Binder recognition of a Chryseobacterium TPM domain-containing protein

The target is a TPM domain-containing protein from an unclassified Chryseobacterium, possibly one domain of a longer chain. Its binding site spans a loop and helix around residues 77–90, a strand and adjoining residues at 112–120, and a helical surface at 128–148.

Target sequence: MRFSLILLVFALLACKPASNEAVLPSEFQFEKQIGYVNDFTDILTMEQENKLEKIFSDYDLSSTNELGVLTIDSITPFTDINKFGDAVLNDWRFGKDDKFNGLLIIISPKERQASIRFGSGIQKYISDKEAKTIMDQVLIPEFKNENYYSGVLNAVKVIKQKLDKKTDEL

The starting design is a 72-residue minibinder: MPKDMSEEELKKKFEEENEKMKKENPDYDKKFSPLATIIYWPDEDDEDGDGYDLYYIDSKGNFHKEHIKDKK

Folding the sequences together gives this model.
């Protein structure tokens, strides 16, 4: 009696470690995080990248909030850029582990889609409706004109203002 | 808009990815915003140039498609 049905079930479950990974196929790997600014599509100049990187790193230091940008050609094998972005936040561990305070602006210029993904620590200060308004009124108007830097910079100013305003109220 | 995929195919994939994420990440709803917006903006040559499209899964797991016209 070396192979009970219960032992076979446990062995099969123990042999499926890939089931603990998010929505990813076993061979998929995310791009490696470069910094706060991760422009894999070259839509930012080096000067623009350096300016944003300094803004984000200074804000992390002063507030603990981790803000960033990811640009990518394709979100394959994902179809839903929101799920892609959440998986990136998890894989990079973007934000503080005990605060869930990462926010990532994700842009696919080739696929003409974007999203703002953030952890629950940010949601306390920026509602989903407010994030939609930033996308609709700040990001997308600039992105339609290929003004990616201006769009990101202006959105970050609004995001920081909302995060700082809640802190002042404490 | 993904041009090589019907709305029915898109809806199915969004629902599948949502269920898979929740199944594989039991704390998913505690960690991330449930209502993030996907915005597709038109190509400069597209006939849909009067606005943009929204696709998302709501907090109940329902798929939504909305077309938003530019403000006049």
């Amino acid at each position: 009696m070396r192979f009970s049905l219960i032992l076979l079930v446990f062995a099969l479950l123990a042999c499926k470690p890939a089931s603990n990974e998010a929505v990813l196929p076993s061979e998929f790997q995310f791009e490696k995080q470069i910094g706060y600014v991760n422009d894999f599509t070259d839509i930012l100049t080096m000067e623009q990248e350096n300016k944003l990187e300094k803004i984000f790193s200074d804000y992390d230091l002063s507030s603990t909030n981790e803000l960033g940008v990811l640009t990518i050609d394709s979100i394959t094998p994902f179809t839903d850029i929101n799920k892609f972005g959440d998986a990136v936040l998890n894989d990079w561990r973007f934000g503080k582990d005990d605060k869930f305070n990462g926010l990532l602006i994700i842009i696919s210029p080739k696929e003409r889609q974007a999203s703002i993904r953030f952890g629950s620590g940010i949601q306390k200060y920026i509602s989903d409706k407010e994030a939609k308004t930033i996308m609709d009124q700040v990001l997308i108007p600039e992105f339609k004109n290929e003004n990616y830097y201006s769009g990101v910079l202006n959105a970050v100013k609004v995001i920081k203002q909302k995060l700082d305003k809640k802190t002042d109220e404490l | 808009m993904p041009k090589d995929m019907s709305e029915e195919e898109l809806k199915k994939k969004f629902e599948e990815e949502n269920e898979k994420m929740k199944k594989e990440n039991p704390d998913y709803d505690k960690k991330f915003s449930p209502l993030a917006t996907i915005i597709y903006w038109p190509d400069e040559d597209d006939e849909d140039g009067d606005g943009y499209d929204l696709y998302y899964i709501d907090s109940k797991g329902n798929f939504h498609k909305e077309h938003i016209k530019d403000k006049k």

All structures and outcomes here are computed, so statements about binding rest on predicted interfaces rather than measurements. Each round makes mutations in the binder, beginning from the running best.

1. The opening round combines E17M and Y28E. E17, in the binder's first helix, lies against target F78 and T79 and hydrogen-bonds to T79 and the T79–D80 backbone. The binder's loop residue Y28 rests on target K83 and D86, hydrogen-bonding to the latter. The modelled interaction gets much weaker, and the starting design stays. No reliable pose emerges. Methionine cannot reproduce glutamate's hydrogen bonds, and E28 may repel target D86, but the two effects cannot be separated.

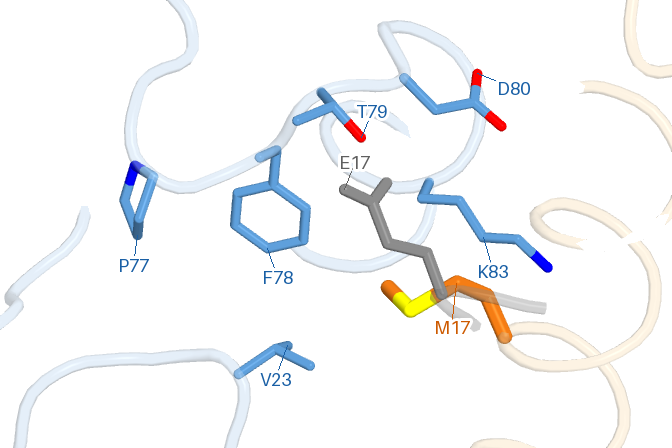
E17M near target F78, T79 and D80, with the old side chain gray, the new one orange and target residues blue. Only one of the repeated predictions is pictured each time, with dashes for its possible hydrogen bonds; a bond that most other predictions lack is treated as absent in the text.

2. E24R reverses the charge of a helix residue that only grazes target E21, A22 and V23. This weakens the modelled interaction and is dropped. The arginine forms a salt bridge with target E21, while binder I38 loses contact with target D80. A peripheral charge pair apparently offers too little in exchange.

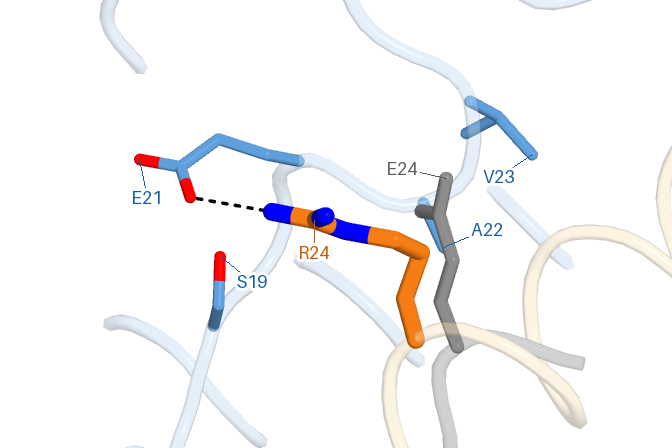
E24R beside target E21, A22 and V23.

3. F14Y alters a helix residue lying on target T79 and D80, while L35A shortens a loop residue that touches target D128 and bonds to it through the backbone. The modelled interaction is weaker, and neither is kept. The placement is uncertain, so either the added hydroxyl or the lost leucine bulk could be responsible.

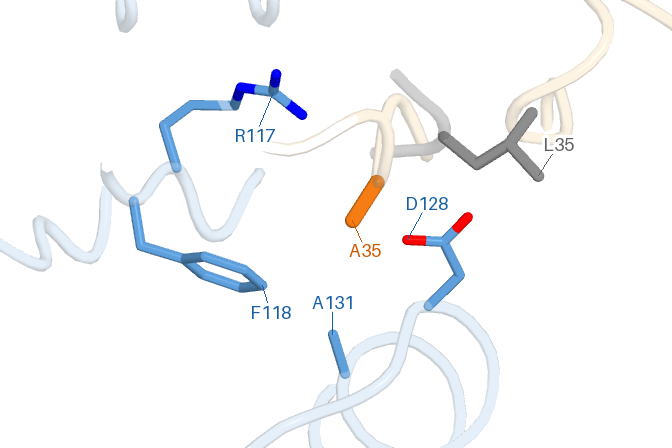
L35A near target R117, F118 and D128.

4. P2I replaces a proline near the binder's N-terminus that has no consistent target contact. The modelled interaction gets stronger, and this becomes the running best. Isoleucine settles against target Q113, binder M1 reaches target E111, and binder Y40 shifts from target Q113 to R112. A less constrained terminus with a nonpolar side chain probably covers this edge better.

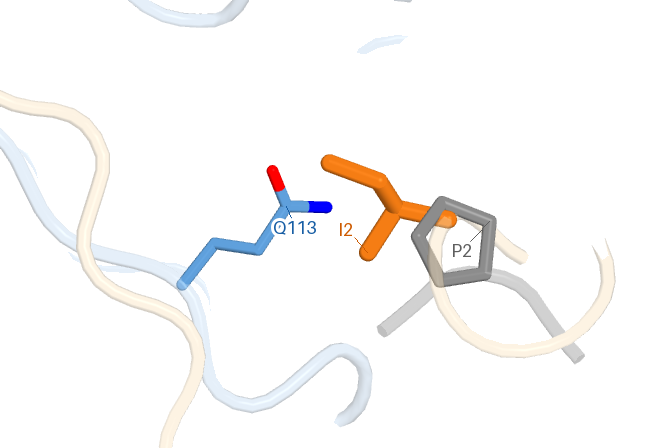
P2I beside target Q113.

5. I2Y puts an aromatic ring in place of the isoleucine touching target Q113. The result is a weaker modelled interaction, so I2 stays. Tyrosine hydrogen-bonds to target Q113 and the T79 backbone, but binder K20 leaves target V23 and binder A36 loses its backbone bond to target N82. Fitting the ring may disturb the binder elsewhere.

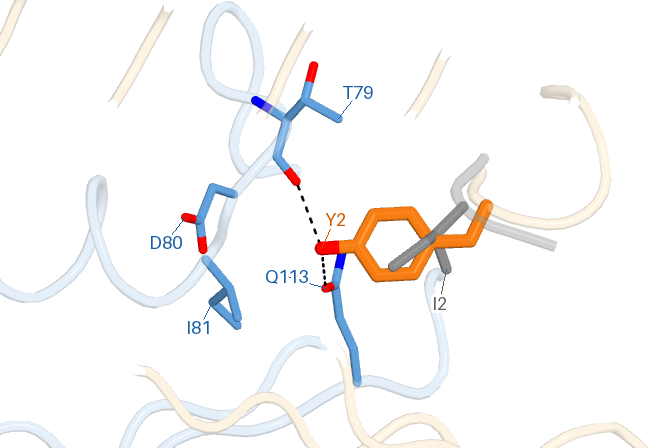
I2Y among target T79, D80, I81 and Q113.

6. E17M, at the glutamate bonded to the target's T79–D80 loop, is now paired with I38Q, at a strand residue resting on target D80 and I81. The modelled interaction weakens sharply, and both are discarded. No dependable pose is found. Lost hydrogen bonds and a polar amide against target I81 are both plausible causes.

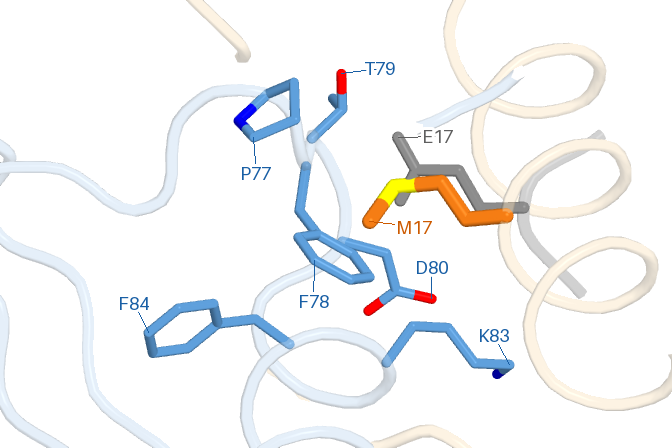
E17M near target F78, T79, D80 and K83, with the variant laid onto the earlier design's pose.

7. K20R changes a helix residue lying on target A22 and V23, and I68K a third-strand residue that just brushes target D136. Together they strengthen the modelled interaction and enter the running best. R20 only skims target F78, whereas K68 forms a salt bridge with target D136 and binder I39 gains contact with target L139. The charge pair may help, though neither mutation is tested alone.

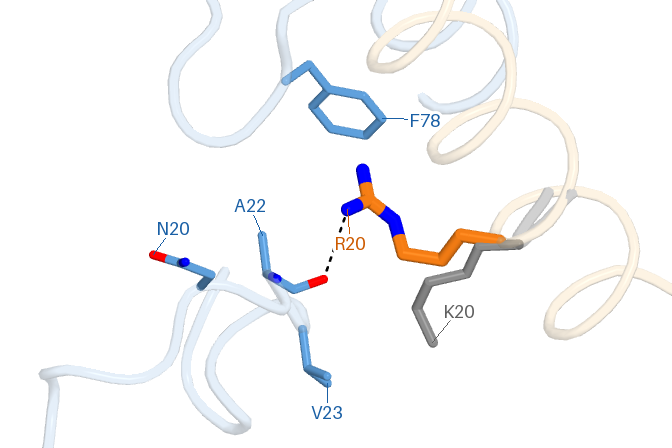
K20R near target A22, V23 and F78.

8. E17R reverses the charge of the glutamate that bonds to the target's T79–D80 loop and touches target F78 and K83. The modelled interaction becomes far weaker, and E17 is retained. Although no trustworthy pose results, this single mutation shows that the position matters. Arginine, like methionine, lacks the carboxylate that probably accepts bonds from the loop's backbone amides, and it may also repel target K83.

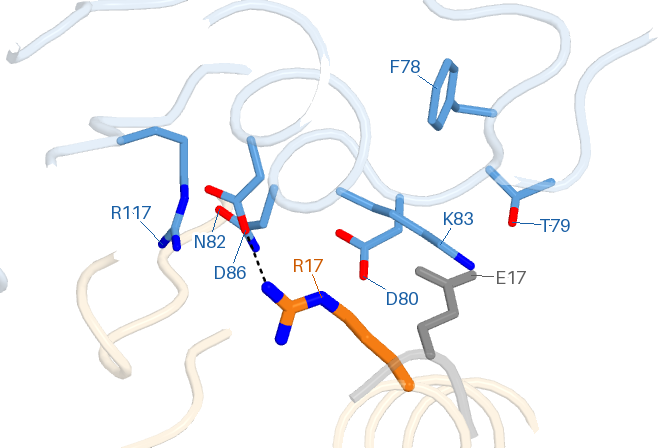
E17R near target T79, D80 and K83.

9. F32T exchanges a loop phenylalanine lying across target D86, L89 and N90 for a small polar residue. A much weaker modelled interaction follows, and the running best stands. The variant cannot be placed with confidence. Threonine is presumably too short to cover the helix surface that the ring occupies.

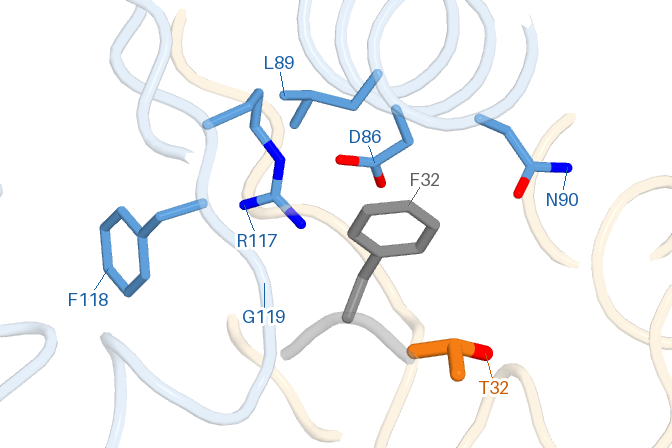
F32T near target D86, L89 and N90, with the variant laid onto the earlier design's pose.

10. K31S shortens a loop lysine that leans on target F100 and shares a backbone hydrogen bond with target S120. The modelled interaction gets far weaker, so K31 remains. Serine keeps the backbone bond but loses F100. This suggests that lysine's long hydrocarbon stem supplies valuable packing against the ring, although its charge could also matter.

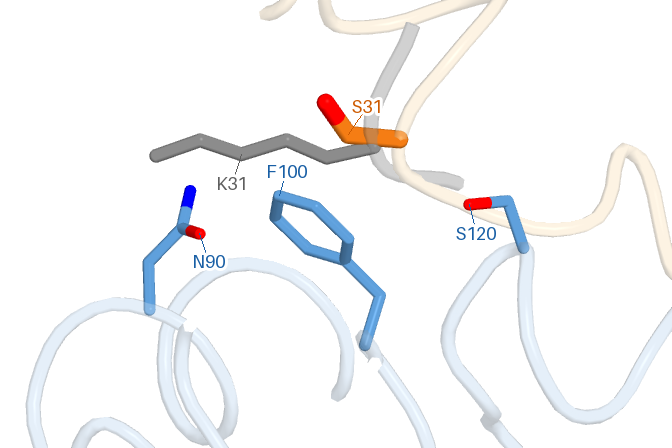
K31S near target F100 and S120.

11. S33W enlarges a loop serine that hydrogen-bonds to target Q123 and D128 and, through its backbone, to target R117. The modelled interaction weakens, and the mutation is set aside. Tryptophan keeps the R117 and D128 bonds but not the one to Q123. Binder A36 loses contact with target N82, and binder I39 with target A114 and L139, so the bulk may unseat the following segment despite gains elsewhere.

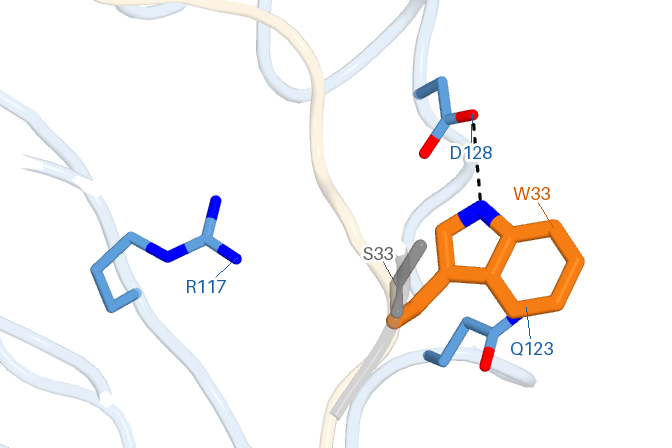
S33W beside target R117, Q123 and D128.

12. R20W replaces the helix arginine skimming target F78, and Y52L a second-strand tyrosine that hydrogen-bonds to target D136 and rests on target I140. With both, the modelled interaction is much weaker, and neither carries forward. W20 spreads over target A22, V23, L24 and F78, but L52 keeps only I140. Binder E17 comes close to the like-charged target D80, and binder I39 loses packing. Either mutation could drive these changes.

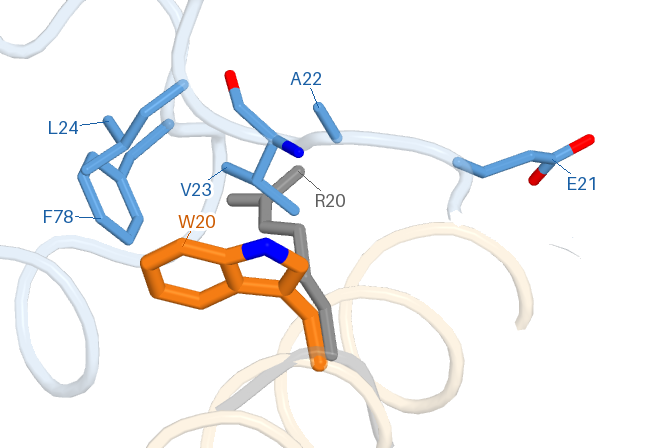
R20W beside target A22, V23, L24 and F78.

13. Y40R changes a first-strand tyrosine resting on target R112. The modelled interaction grows stronger, giving a new running best. Arginine itself makes only glancing contact with target E111, R112 and Q113. Its neighbour W41 gains target Y148, while binder D43 loses a salt bridge to target R112. Better seating of the tryptophan may contribute, but the contacts do not clearly explain the gain.

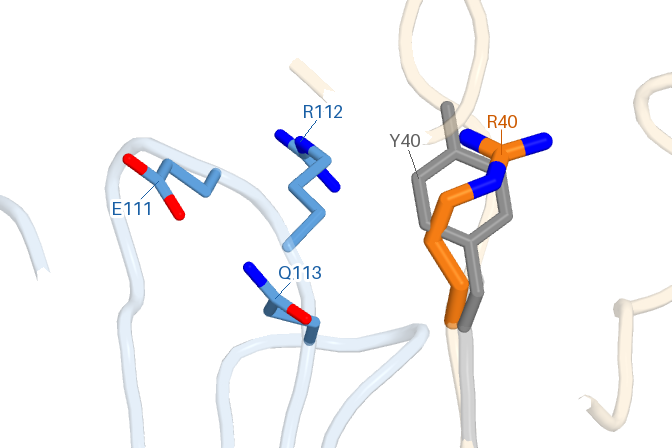
Y40R near target E111, R112 and Q113.

14. E17V removes the glutamate bonded to the target's T79–D80 loop. Alongside it, I39W enlarges a strand residue that pairs with the backbone of target A114 and nestles among target M135, L139 and I140. The modelled interaction turns far weaker, and the pair is rejected. With no reliable pose, lost hydrogen bonding and crowding of the hydrophobic patch both remain possible explanations.

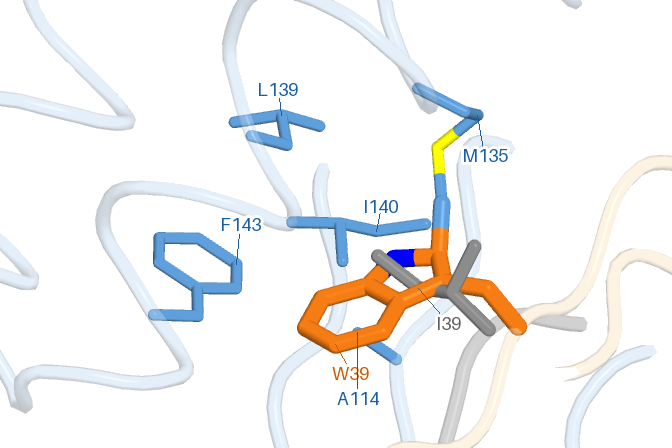
I39W among target A114, M135, L139 and I140.

15. L35P alters the loop leucine whose side chain and backbone both engage target D128. This makes the modelled interaction much weaker, and L35 stays. Proline merely brushes target N82, K83 and R117, and binder S33 also loses its bond to D128, though new hydrogen bonds form nearby. Like alanine, proline probably loses leucine's packing, and it additionally has no backbone NH to donate.

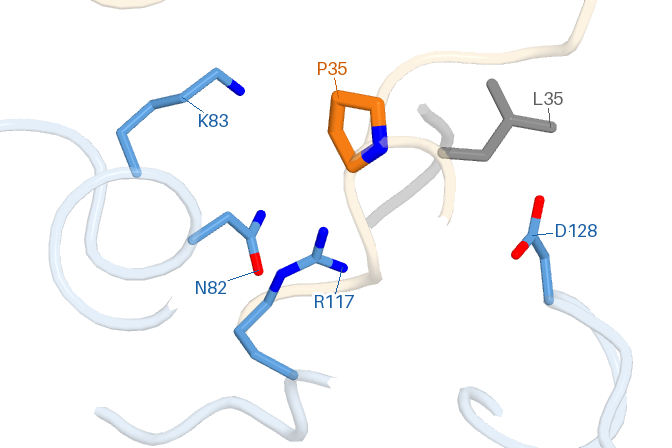
L35P near target N82, K83, R117 and D128.

16. N18I replaces a helix asparagine lying against target K83, and D50A a loop aspartate at the fringe of target K144. The modelled interaction is far weaker, leaving the running best unchanged. No convincing pose is obtained. Both mutations remove polar groups near target lysines, which may be costly, but their shares are unknown.

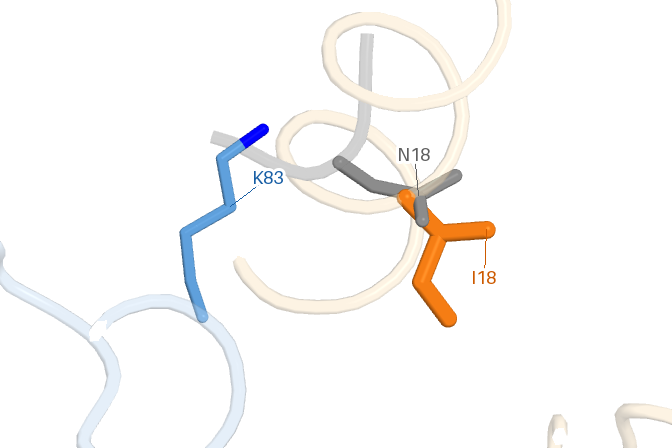
N18I beside target K83.

The best design overall comes from round 13 and carries P2I, K20R, I68K and Y40R. Its modelled interaction is much stronger than the starting design's, and its interface is predicted with confidence.

Final sequence: MIKDMSEEELKKKFEEENERMKKENPDYDKKFSPLATIIRWPDEDDEDGDGYDLYYIDSKGNFHKEHKKDKK

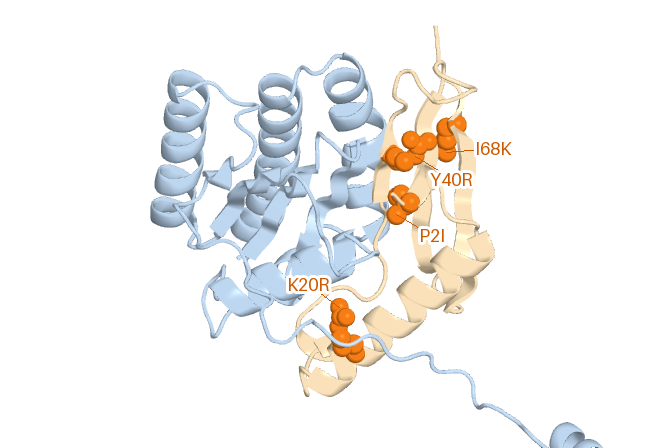
The final complex, with the target pale blue, the binder pale orange and side chains that differ from the start as orange spheres.

The predictions favor a binder with a carboxylate at position 17 for the target's T79–D80 loop, a long side chain at 31 for target F100, and a broad hydrophobic ring at 32 for target L89 and its neighbours. Around target D128, they favor a small hydrogen-bonding residue at 33 and leucine at 35. Binder I39 and W41 pair with the target strand and cover the patch from M135 to Y148, while Y28 and Y52 bond to target D86 and D136. These roles rest mainly on contacts, since none of these residues is mutated alone.

At the edges, the predictions prefer isoleucine at binder position 2, arginine at 40, and R20 with K68. The reasons are less secure: in the final model I2 has no steady contact, and K68 lies near the like-charged target K132 without its earlier salt bridge. The changes to avoid are replacing E17, shrinking K31 or F32, adding bulk at 33, putting proline at 35, and gaining peripheral contacts at the expense of central packing.